# Substitutions in a nanobody directed at DnaC

The surface this nanobody covers on DnaC, a DNA replication protein from Actinomycetes, is made of helices and neighbouring strands. It combines acidic side chains with hydrophobic patches and exposed backbone.

Target sequence: MSDHHLTTDDMAVFTQLRMTAFGQTIIDIANDSSYDDWTFSHKIHHALDIELAARAERRVFKLLKASHTPNPAACVEDIRYLPGRTLTRDVVDRLASCTWVENASNVVILGKTSVGKSYLAQALVNAACRKDYTVGYWRLDDLGNRLAVYQPSDPGGLKFLDSLRACDVLVLDDFLTTPITMATTSKLLNILASREGRGATIVTSQFDPEDWYKSLHDAVIAESILSRLVSVSEIVQLDGPNMRRETHEPLVPDLS

Starting nanobody: QVQLQESGGGLVQAGSSLRLACAATGSDFSTVDMGWYRQAPGKQRGMVAIIFSRGTIGYADSVKGRFTISRDNAKNTVYLQMNSLKPEDTATYYCHAILRPEIGGGLFFRQYWGQGTQVTVSS

Computed backbone of the complex, before any changes:
């Protein structure tokens, strides 16, 4: 009577069941005597863990791609903390926990140009995607330009607006660095109003809320936008050298 | 930790003036954005006037030209001068403060509200 060995022919069944990583791990374990000391339960649990990890990585990859983040490799683990900077590891670890997303709280990242505001936001996008949150990432001026392409009743434009309203995390990068049109301002207020109490928003800006108020011109609309962004928010004030000029690859600038 | 105390409300005739004051304790006033909000019975609380720490001022359209907000940083006090009062201005007026986090300290905007002062304008 021949022994029952798992072979590469058995992979077709695992692939059909969409358990490719589990199947390959089981075959590798079955054909390698270094695992002979493992219990059956240990072998199964290990292969299940490998399959679950593979599924989680595919999910994270899909969420990062859908977010349109310009830097999917940005991560909080690579942030360096230099002496004399205000950003601390405790702050970043708390933000990476994503409790602010659960609470529909906002994050406001302020600081001079090139101090790594965008990198911190992109690292938090990665952290949010790893916790199975949906994200939409936009520079505010690009968002305004994208919205201006659509006619008011265009189904593509309505679908795009709905995606901004519905994502768990919306990133508005370089907020009001340049003025936006009245049309974009109205749509922004509509988006922020519909997100109130259920969606979390990250804003990065070299300007503070007082400067935003001056940029928006209409006092009532400006107050409405500010109250929705600031009243339920954490603020992160970054100080430091120009981080963008020191980075040639997706390595972390110093943000502390 | 910031405490806000409003004063200056009361009952007045239409066309009269009132001056509200809001004294803030427990923080450096130079880092605080201040405002006045009002709420009439059955209505939502609405912005009346805002004054930012660097001096930018905003008004609701309904009060523009009649109300003036100002601040005295030495006294940690914000004022609302209300001229040409109308019955529609009848509301509870609330002082509001937004405290920016200290560098190296807190990470949250902190909001503080006063207890409110009643303004009643009779016709």
């Amino acid at each position: 009577m021949s022994d029952h060995h798992l072979t590469t022919d058995d992979m077709a069944v695992f692939t059909q069941l969409r358990m490719t990583a589990f199947g390959q791990t089981i075959i590798d374990i079955a054909n390698d005597s270094s695992y002979d000391d493992w219990t059956f339960s240990h072998k199964i649990h290990h292969a299940l863990d490998i399959e679950l990890a593979a599924r989680a990585e595919r999910r994270v990859f899909k969420l990062l791609k859908a977010s349109h983040t310009p830097n999917p490799a940005a991560c909080v683990e690579d942030i360096r903390y230099l002496p004399g900077r205000t950003l601390t590891r405790d702050v970043v670890d708390r933000l990476a926990s994503c409790t602010w997303v659960e609470n529909a709280s906002n994050v406001v990242i302020l600081g001079k140009t090139s101090v790594g505001k965008s990198y911190l936001a992109q690292a938090l996008v990665n952290a949010a995607c790893r916790k199975d949150y949906t994200v939409g990432y936009w520079r505010l001026d690009d968002l305004g330009n994208r919205l201006a392409v659509y006619q008011p009743s265009d189904p593509g434009g309505l679908k795009f607006l709905d995606s901004l309203r519905a994502c768990d995390v919306l990133v508005l990068d370089d907020f009001l660095t340049t003025p936006i049109t009245m049309a974009t301002t109205s749509k922004l207020l509509n988006i922020l109003a519909s997100r109130e109490g259920r969606g979390a928003t990250i804003v990065t800006s070299q300007f503070d809320p007082e400067d935003w108020y001056k940029s928006l011109h209409d006092a009532v609309i400006a107050e409405s936008i500010l109250s929705r962004l600031v009243s339920v928010s954490e603020i992160v004030q970054l100080d430091g050298p120009n981080m963008r000029r020191e980075t040639h690859e997706p390595l972390v600038p110093d943000l502390s | 930790q910031v405490q806000l105390q409003e004063s200056g409300g009361g009952l007045v005739q239409a066309g009269s003036s009132l001056r509200l004051a809001c004294a803030a304790t427990g923080s450096d006033f130079s880092t605080v954005d201040m405002g006045w909000y009002r709420q009439a019975p059955g209505k939502q609380r609405g912005m009346v006037a805002i004054i930012f720490s660097r001096g930018t001022i905003g008004y609701a359209d309904s009060v523009k030209g009649r109300f003036t907000i100002s601040r005295d940083n030495a006294k940690n006090t914000v004022y609302l001068q209300m001229n040409s009062l109308k019955p529609e201005d009848t509301a509870t007026y609330y002082c509001h403060a937004i405290l920016r986090p200290e560098i190296g300290g807190g990470l949250f905007f902190r909001q503080y509200w006063g207890q409110g002062t009643q303004v009643t304008v009779s016709s």

All structures and changes in binding described here come from computation, and none has been measured. Numbering runs sequentially along each chain and follows no antibody scheme. Substitutions are always in the nanobody, and each trial is compared with the baseline, the best design up to that point.

## Trial 1: S53K, T56L and G58S

All three positions are in CDR2. T56 hydrogen-bonds to the target's E210, with a backbone hydrogen bond as well, and packs against E210, Y213 and K214. S53 only grazes the target's E210, and G58 its Y213.

Together, the substitutions are predicted to diminish binding sharply. The variant has no reliable bound pose, so its contacts are unknown. Leucine lacks threonine's hydroxyl, which could matter, but the three effects cannot be separated.

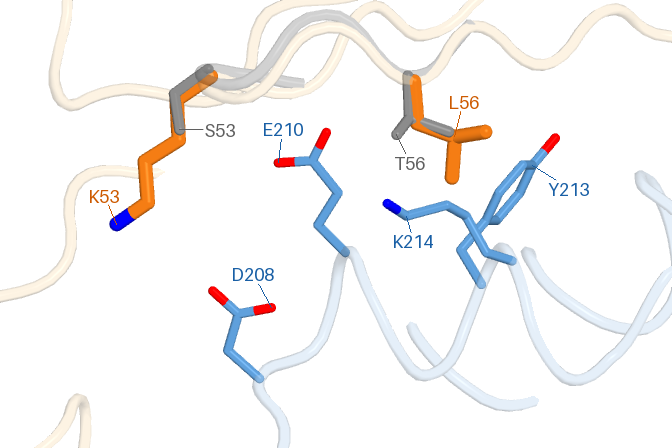
T56L and S53K are overlaid on the baseline pose near target D208, E210, Y213 and K214, with old side chains gray, new ones orange and target residues blue. In every panel, a dashed line is a polar contact in that particular model; only those that persist from model to model count as bonds in the text.

## Trial 2: I57W, I103R and L107F

I57 in CDR2 brushes the target's Y213. In CDR3, I103 lightly touches target T86 and D239, while L107 rests on target V91 and forms a backbone-to-backbone hydrogen bond with target I235.

This set is expected to reduce affinity greatly, and no dependable pose emerges. Every new side chain is larger, so crowding is a possible cause.

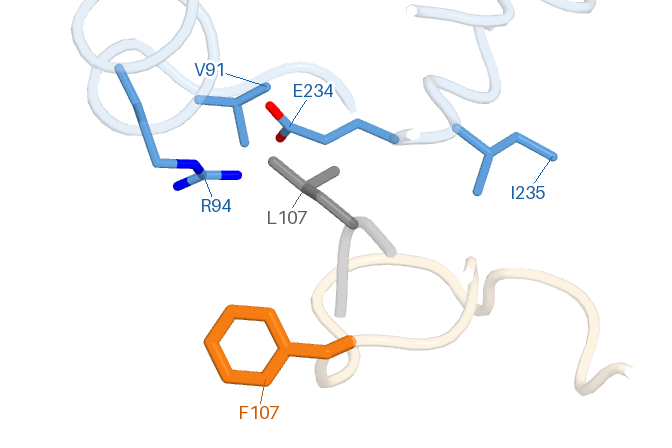
L107F is superimposed on the baseline pose beside target V91, R94, E234 and I235.

## Trial 3: G55N

G55 in CDR2 makes a backbone hydrogen bond with the target's E210.

Predicted binding is essentially unchanged, and the baseline stays. N55 keeps only a faint contact with E210. The hydrogen bond therefore seems dispensable, perhaps because its neighbours also hold that glutamate. Asparagine can adopt some of the backbone shapes that glycine favors, which may help too.

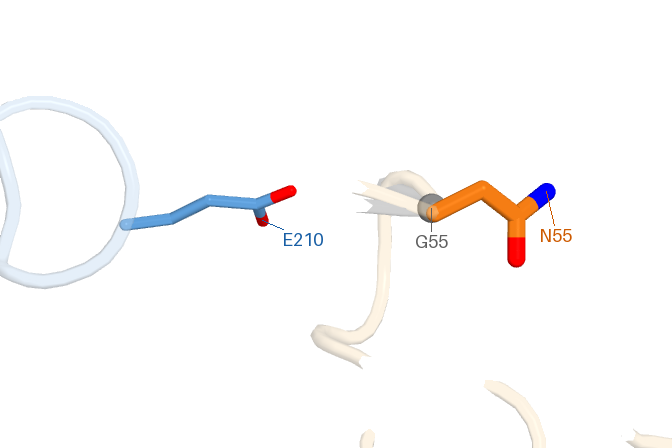
G55N is shown next to target E210.

## Trial 4: T56R

This substitution changes only the threonine that hydrogen-bonds to target E210 and nestles against Y213 and K214.

A large loss of affinity is expected, and the variant cannot be placed confidently on the target. Arginine might seem a natural partner for glutamate, but this site probably needs threonine's compact shape and short-range hydrogen bonding. A long, positive side chain could also meet the target's K214 unfavorably.

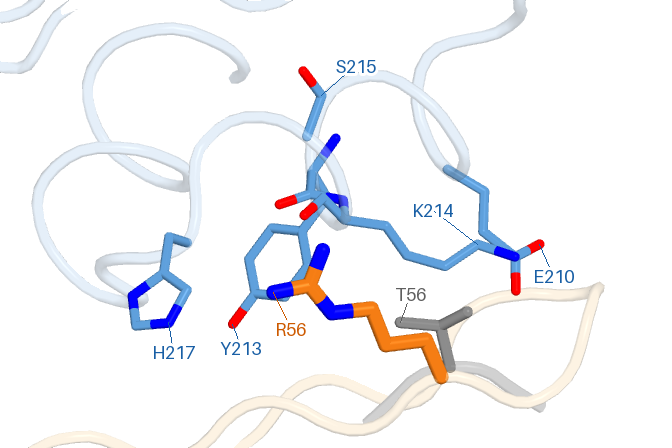
T56R is overlaid on the baseline pose among target E210, Y213, K214, S215 and H217.

## Trial 5: R100L

R100 in CDR3 lies against the target's D208 and forms a salt bridge with it.

Leucine here is predicted to diminish binding severely, leaving no trustworthy pose. It is shorter and uncharged, so it may be a poor match for the acidic surface nearby. This does not establish that the particular salt bridge is required.

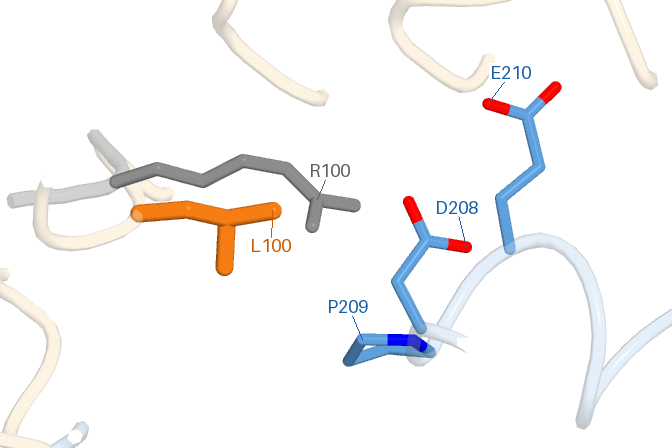
R100L is placed on the baseline pose near target D208, P209 and E210.

## Trial 6: I50Y, S53T and R100A

I50 in CDR2 packs against the target's E223. S53 skims target E210, and R100 pairs with target D208.

The combination is expected to reduce affinity steeply, with no credible pose. Removing the arginine may be enough, given the previous trial, although a bulky tyrosine at position 50 could contribute.

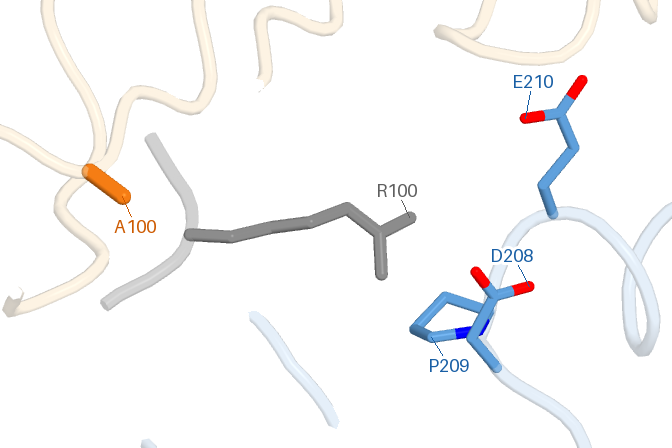
R100A is superimposed on the baseline pose by target D208, P209 and E210.

## Trial 7: R54N

R54 in CDR2 forms salt bridges with the target's D208, E210 and D211. It also packs on E210 and makes a backbone hydrogen bond to it.

With asparagine, binding is predicted to diminish drastically, and the pose is uncertain. A short, neutral amide can hydrogen-bond, but it probably cannot replace a long, positive side chain in a cluster of carboxylates.

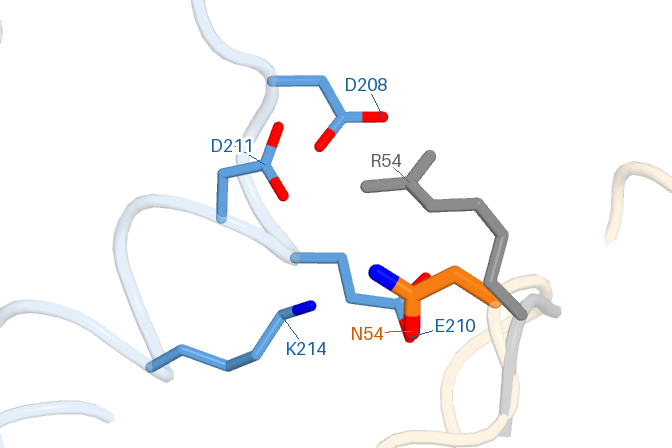
R54N is overlaid on the baseline pose with target D208, E210, D211 and K214.

## Trial 8: R54Y, F108Q and F109L

Here the arginine facing the acidic cluster changes along with two CDR3 phenylalanines. F108 lies on the target's E234, and F109 on its V230 and I235.

These substitutions are expected to reduce affinity by a wide margin. No reliable complex is obtained. The variant gives up both a positive charge and aromatic packing surface in CDR3, so the result says little about either phenylalanine alone.

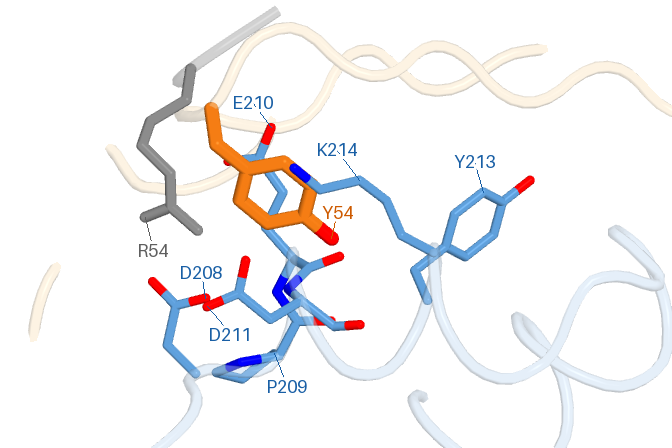
R54Y is set on the baseline pose amid target D208, P209, E210, D211, Y213 and K214.

## Trial 9: I57F

I57 has only a glancing contact with the target's Y213.

Phenylalanine is predicted to diminish binding strongly, and the variant finds no convincing pose. The contacts do not explain this. One possibility is that the β-branched isoleucine supports the shape of CDR2.

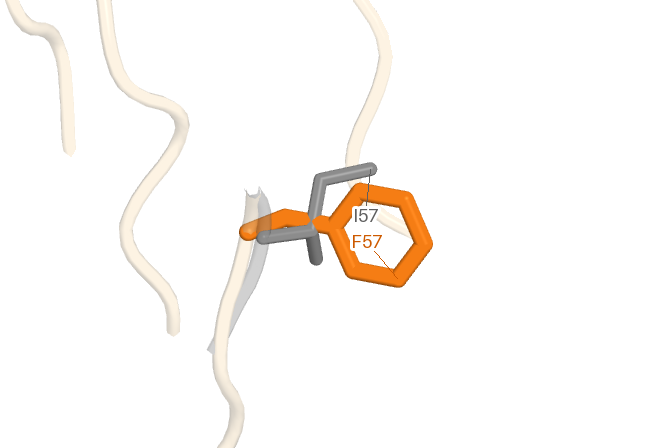
I57F is overlaid on the baseline pose, with no target residue near enough to draw.

## Trial 10: R54F

This trial replaces only R54, the salt-bridge partner of target D208, E210 and D211.

Affinity is expected to be much reduced, again without a dependable pose. Phenylalanine offers bulk but no charge. Since small, polar asparagine fares similarly, the simplest inference is that the site needs a positive group.

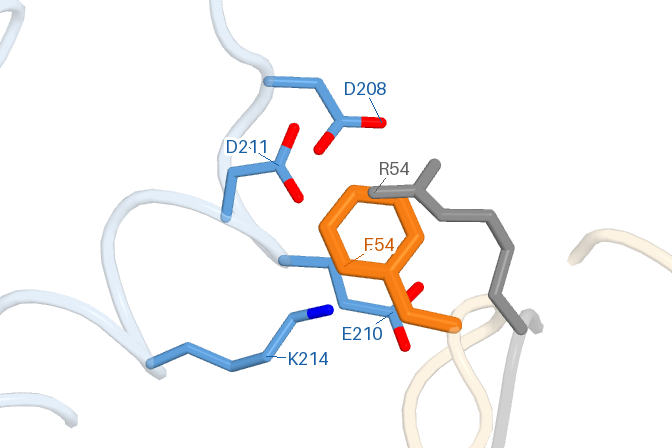
R54F is superimposed on the baseline pose near target D208, E210, D211 and K214.

## Trial 11: R54E, I57Q and L107I

In the baseline, R54 engages the target's acidic cluster and I57 grazes its Y213. L107 touches target V91 and pairs with the backbone of I235.

The trio is predicted to diminish binding heavily, and its placement is unresolved. Glutamate at position 54 would probably repel the cluster, which could mask any effect of the other substitutions.

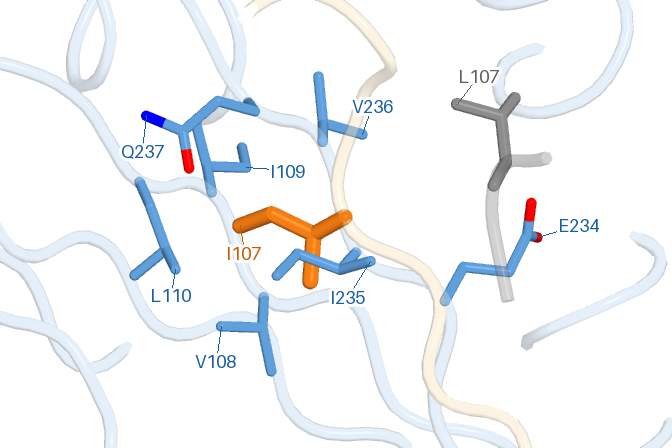
L107I is placed on the baseline pose near target V108, I109, L110 and E234 through Q237.

## Trial 12: T56K, P101F and L107Y

T56 sits against target E210, Y213 and K214. P101 in CDR3 packs on target I235, the residue whose backbone L107 hydrogen-bonds to.

A major reduction in affinity is expected, and no pose is well supported. Lysine may fit position 56 as poorly as arginine seems to, while the added rings could crowd CDR3.

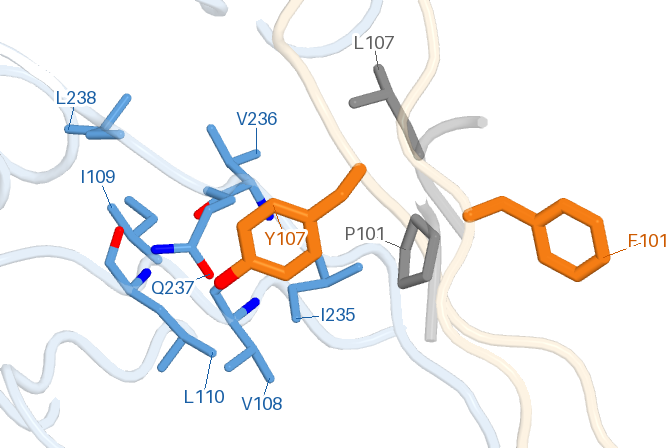
L107Y and P101F are overlaid on the baseline pose near target V108, I109, L110 and I235 through L238.

## Trial 13: F52D, R54K and T56V

F52 in CDR2 packs against the target's E210, Y213 and L226. R54 and T56 both hydrogen-bond to that same E210.

This variant is predicted to diminish binding substantially and lacks a reliable pose. Aspartate swaps a hydrophobic ring for negative charge near E210, and valine removes a hydroxyl. Either could be responsible, so whether lysine can stand in for R54 remains open.

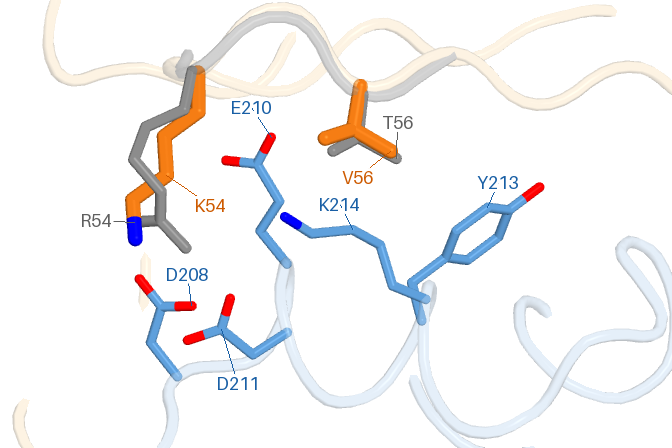
T56V and R54K are superimposed on the baseline pose beside target D208, E210, D211, Y213 and K214.

## Trial 14: T31I, D33M and E102P

Neither T31 in CDR1 nor E102 in CDR3 has a lasting contact with the target. D33 in CDR1 holds a negative charge close to the target's E210.

The set is expected to enhance affinity greatly, and all three substitutions enter the baseline. None of the new residues touches the target consistently. Elsewhere, R100 loses its salt bridge to target D208 and packs on target I235, while P101 loses its contact with I235. That salt bridge is evidently not essential in this background.

D33M plausibly relieves repulsion from E210. E102P removes another negative charge and may reshape CDR3. No trial separates the three, so the credit is shared.

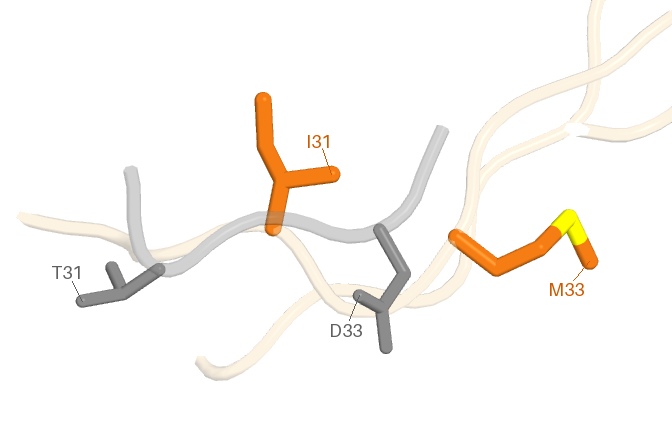
D33M and T31I are shown, with no target residue close enough to include.

## Trial 15: P101V

In the new baseline, P101 makes no persistent contact with the target.

Valine is predicted to boost binding, and it is carried forward. V101 also stays clear of the target, so direct contacts do not account for the gain. Removing one of two consecutive prolines may let CDR3 settle into a more suitable shape.

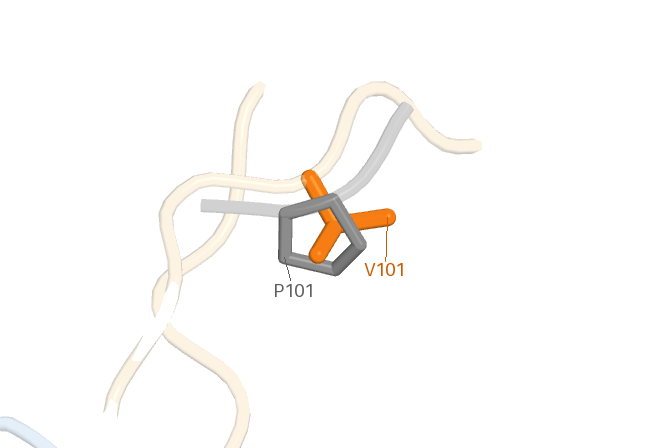
P101V is shown, with no target residue within drawing range.

## The resulting design

The best design carries T31I, D33M, P101V and E102P. It has a confidently modelled interface and is expected to bind far more strongly than the starting nanobody.

Final sequence: QVQLQESGGGLVQAGSSLRLACAATGSDFSIVMMGWYRQAPGKQRGMVAIIFSRGTIGYADSVKGRFTISRDNAKNTVYLQMNSLKPEDTATYYCHAILRVPIGGGLFFRQYWGQGTQVTVSS

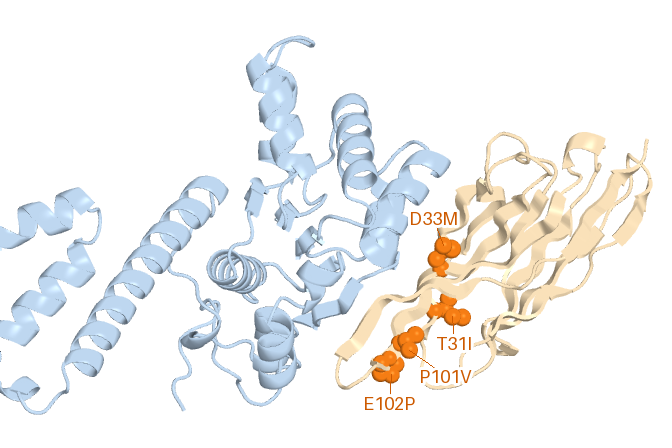
The whole final complex shows the target in pale blue, the nanobody in pale orange and the side chains that differ from the start as orange spheres.

## What this target wants from a binder

The predictions favor arginine at binder position 54, facing target D208, E210 and D211, and a small hydroxyl-bearing threonine at 56, against E210, Y213 and K214. Beside them, aromatic F52 covers target Y213 and L226. Binder Y37, M47 and I50 surround target E223, with the tyrosine supplying a hydrogen bond.

CDR3 contributes hydrophobic packing and backbone pairing. Binder L107 and F109 hydrogen-bond to the backbones of target I235 and S233, respectively, and F109 packs on target V108, P209, V230 and I235. Binder I98, R100 and F108 rest on target V230, I235 and E234, in that order. Of these CDR3 positions, only 100 is tested alone, and in the starting design arginine is favored over leucine.

The predictions argue against neutralizing R54, putting a long basic side chain at 56 or an aromatic one at 57, and probably against placing acidic residues near target E210. They also favor exploring loop positions beside the interface, since none of the retained substitutions makes a steady target contact of its own.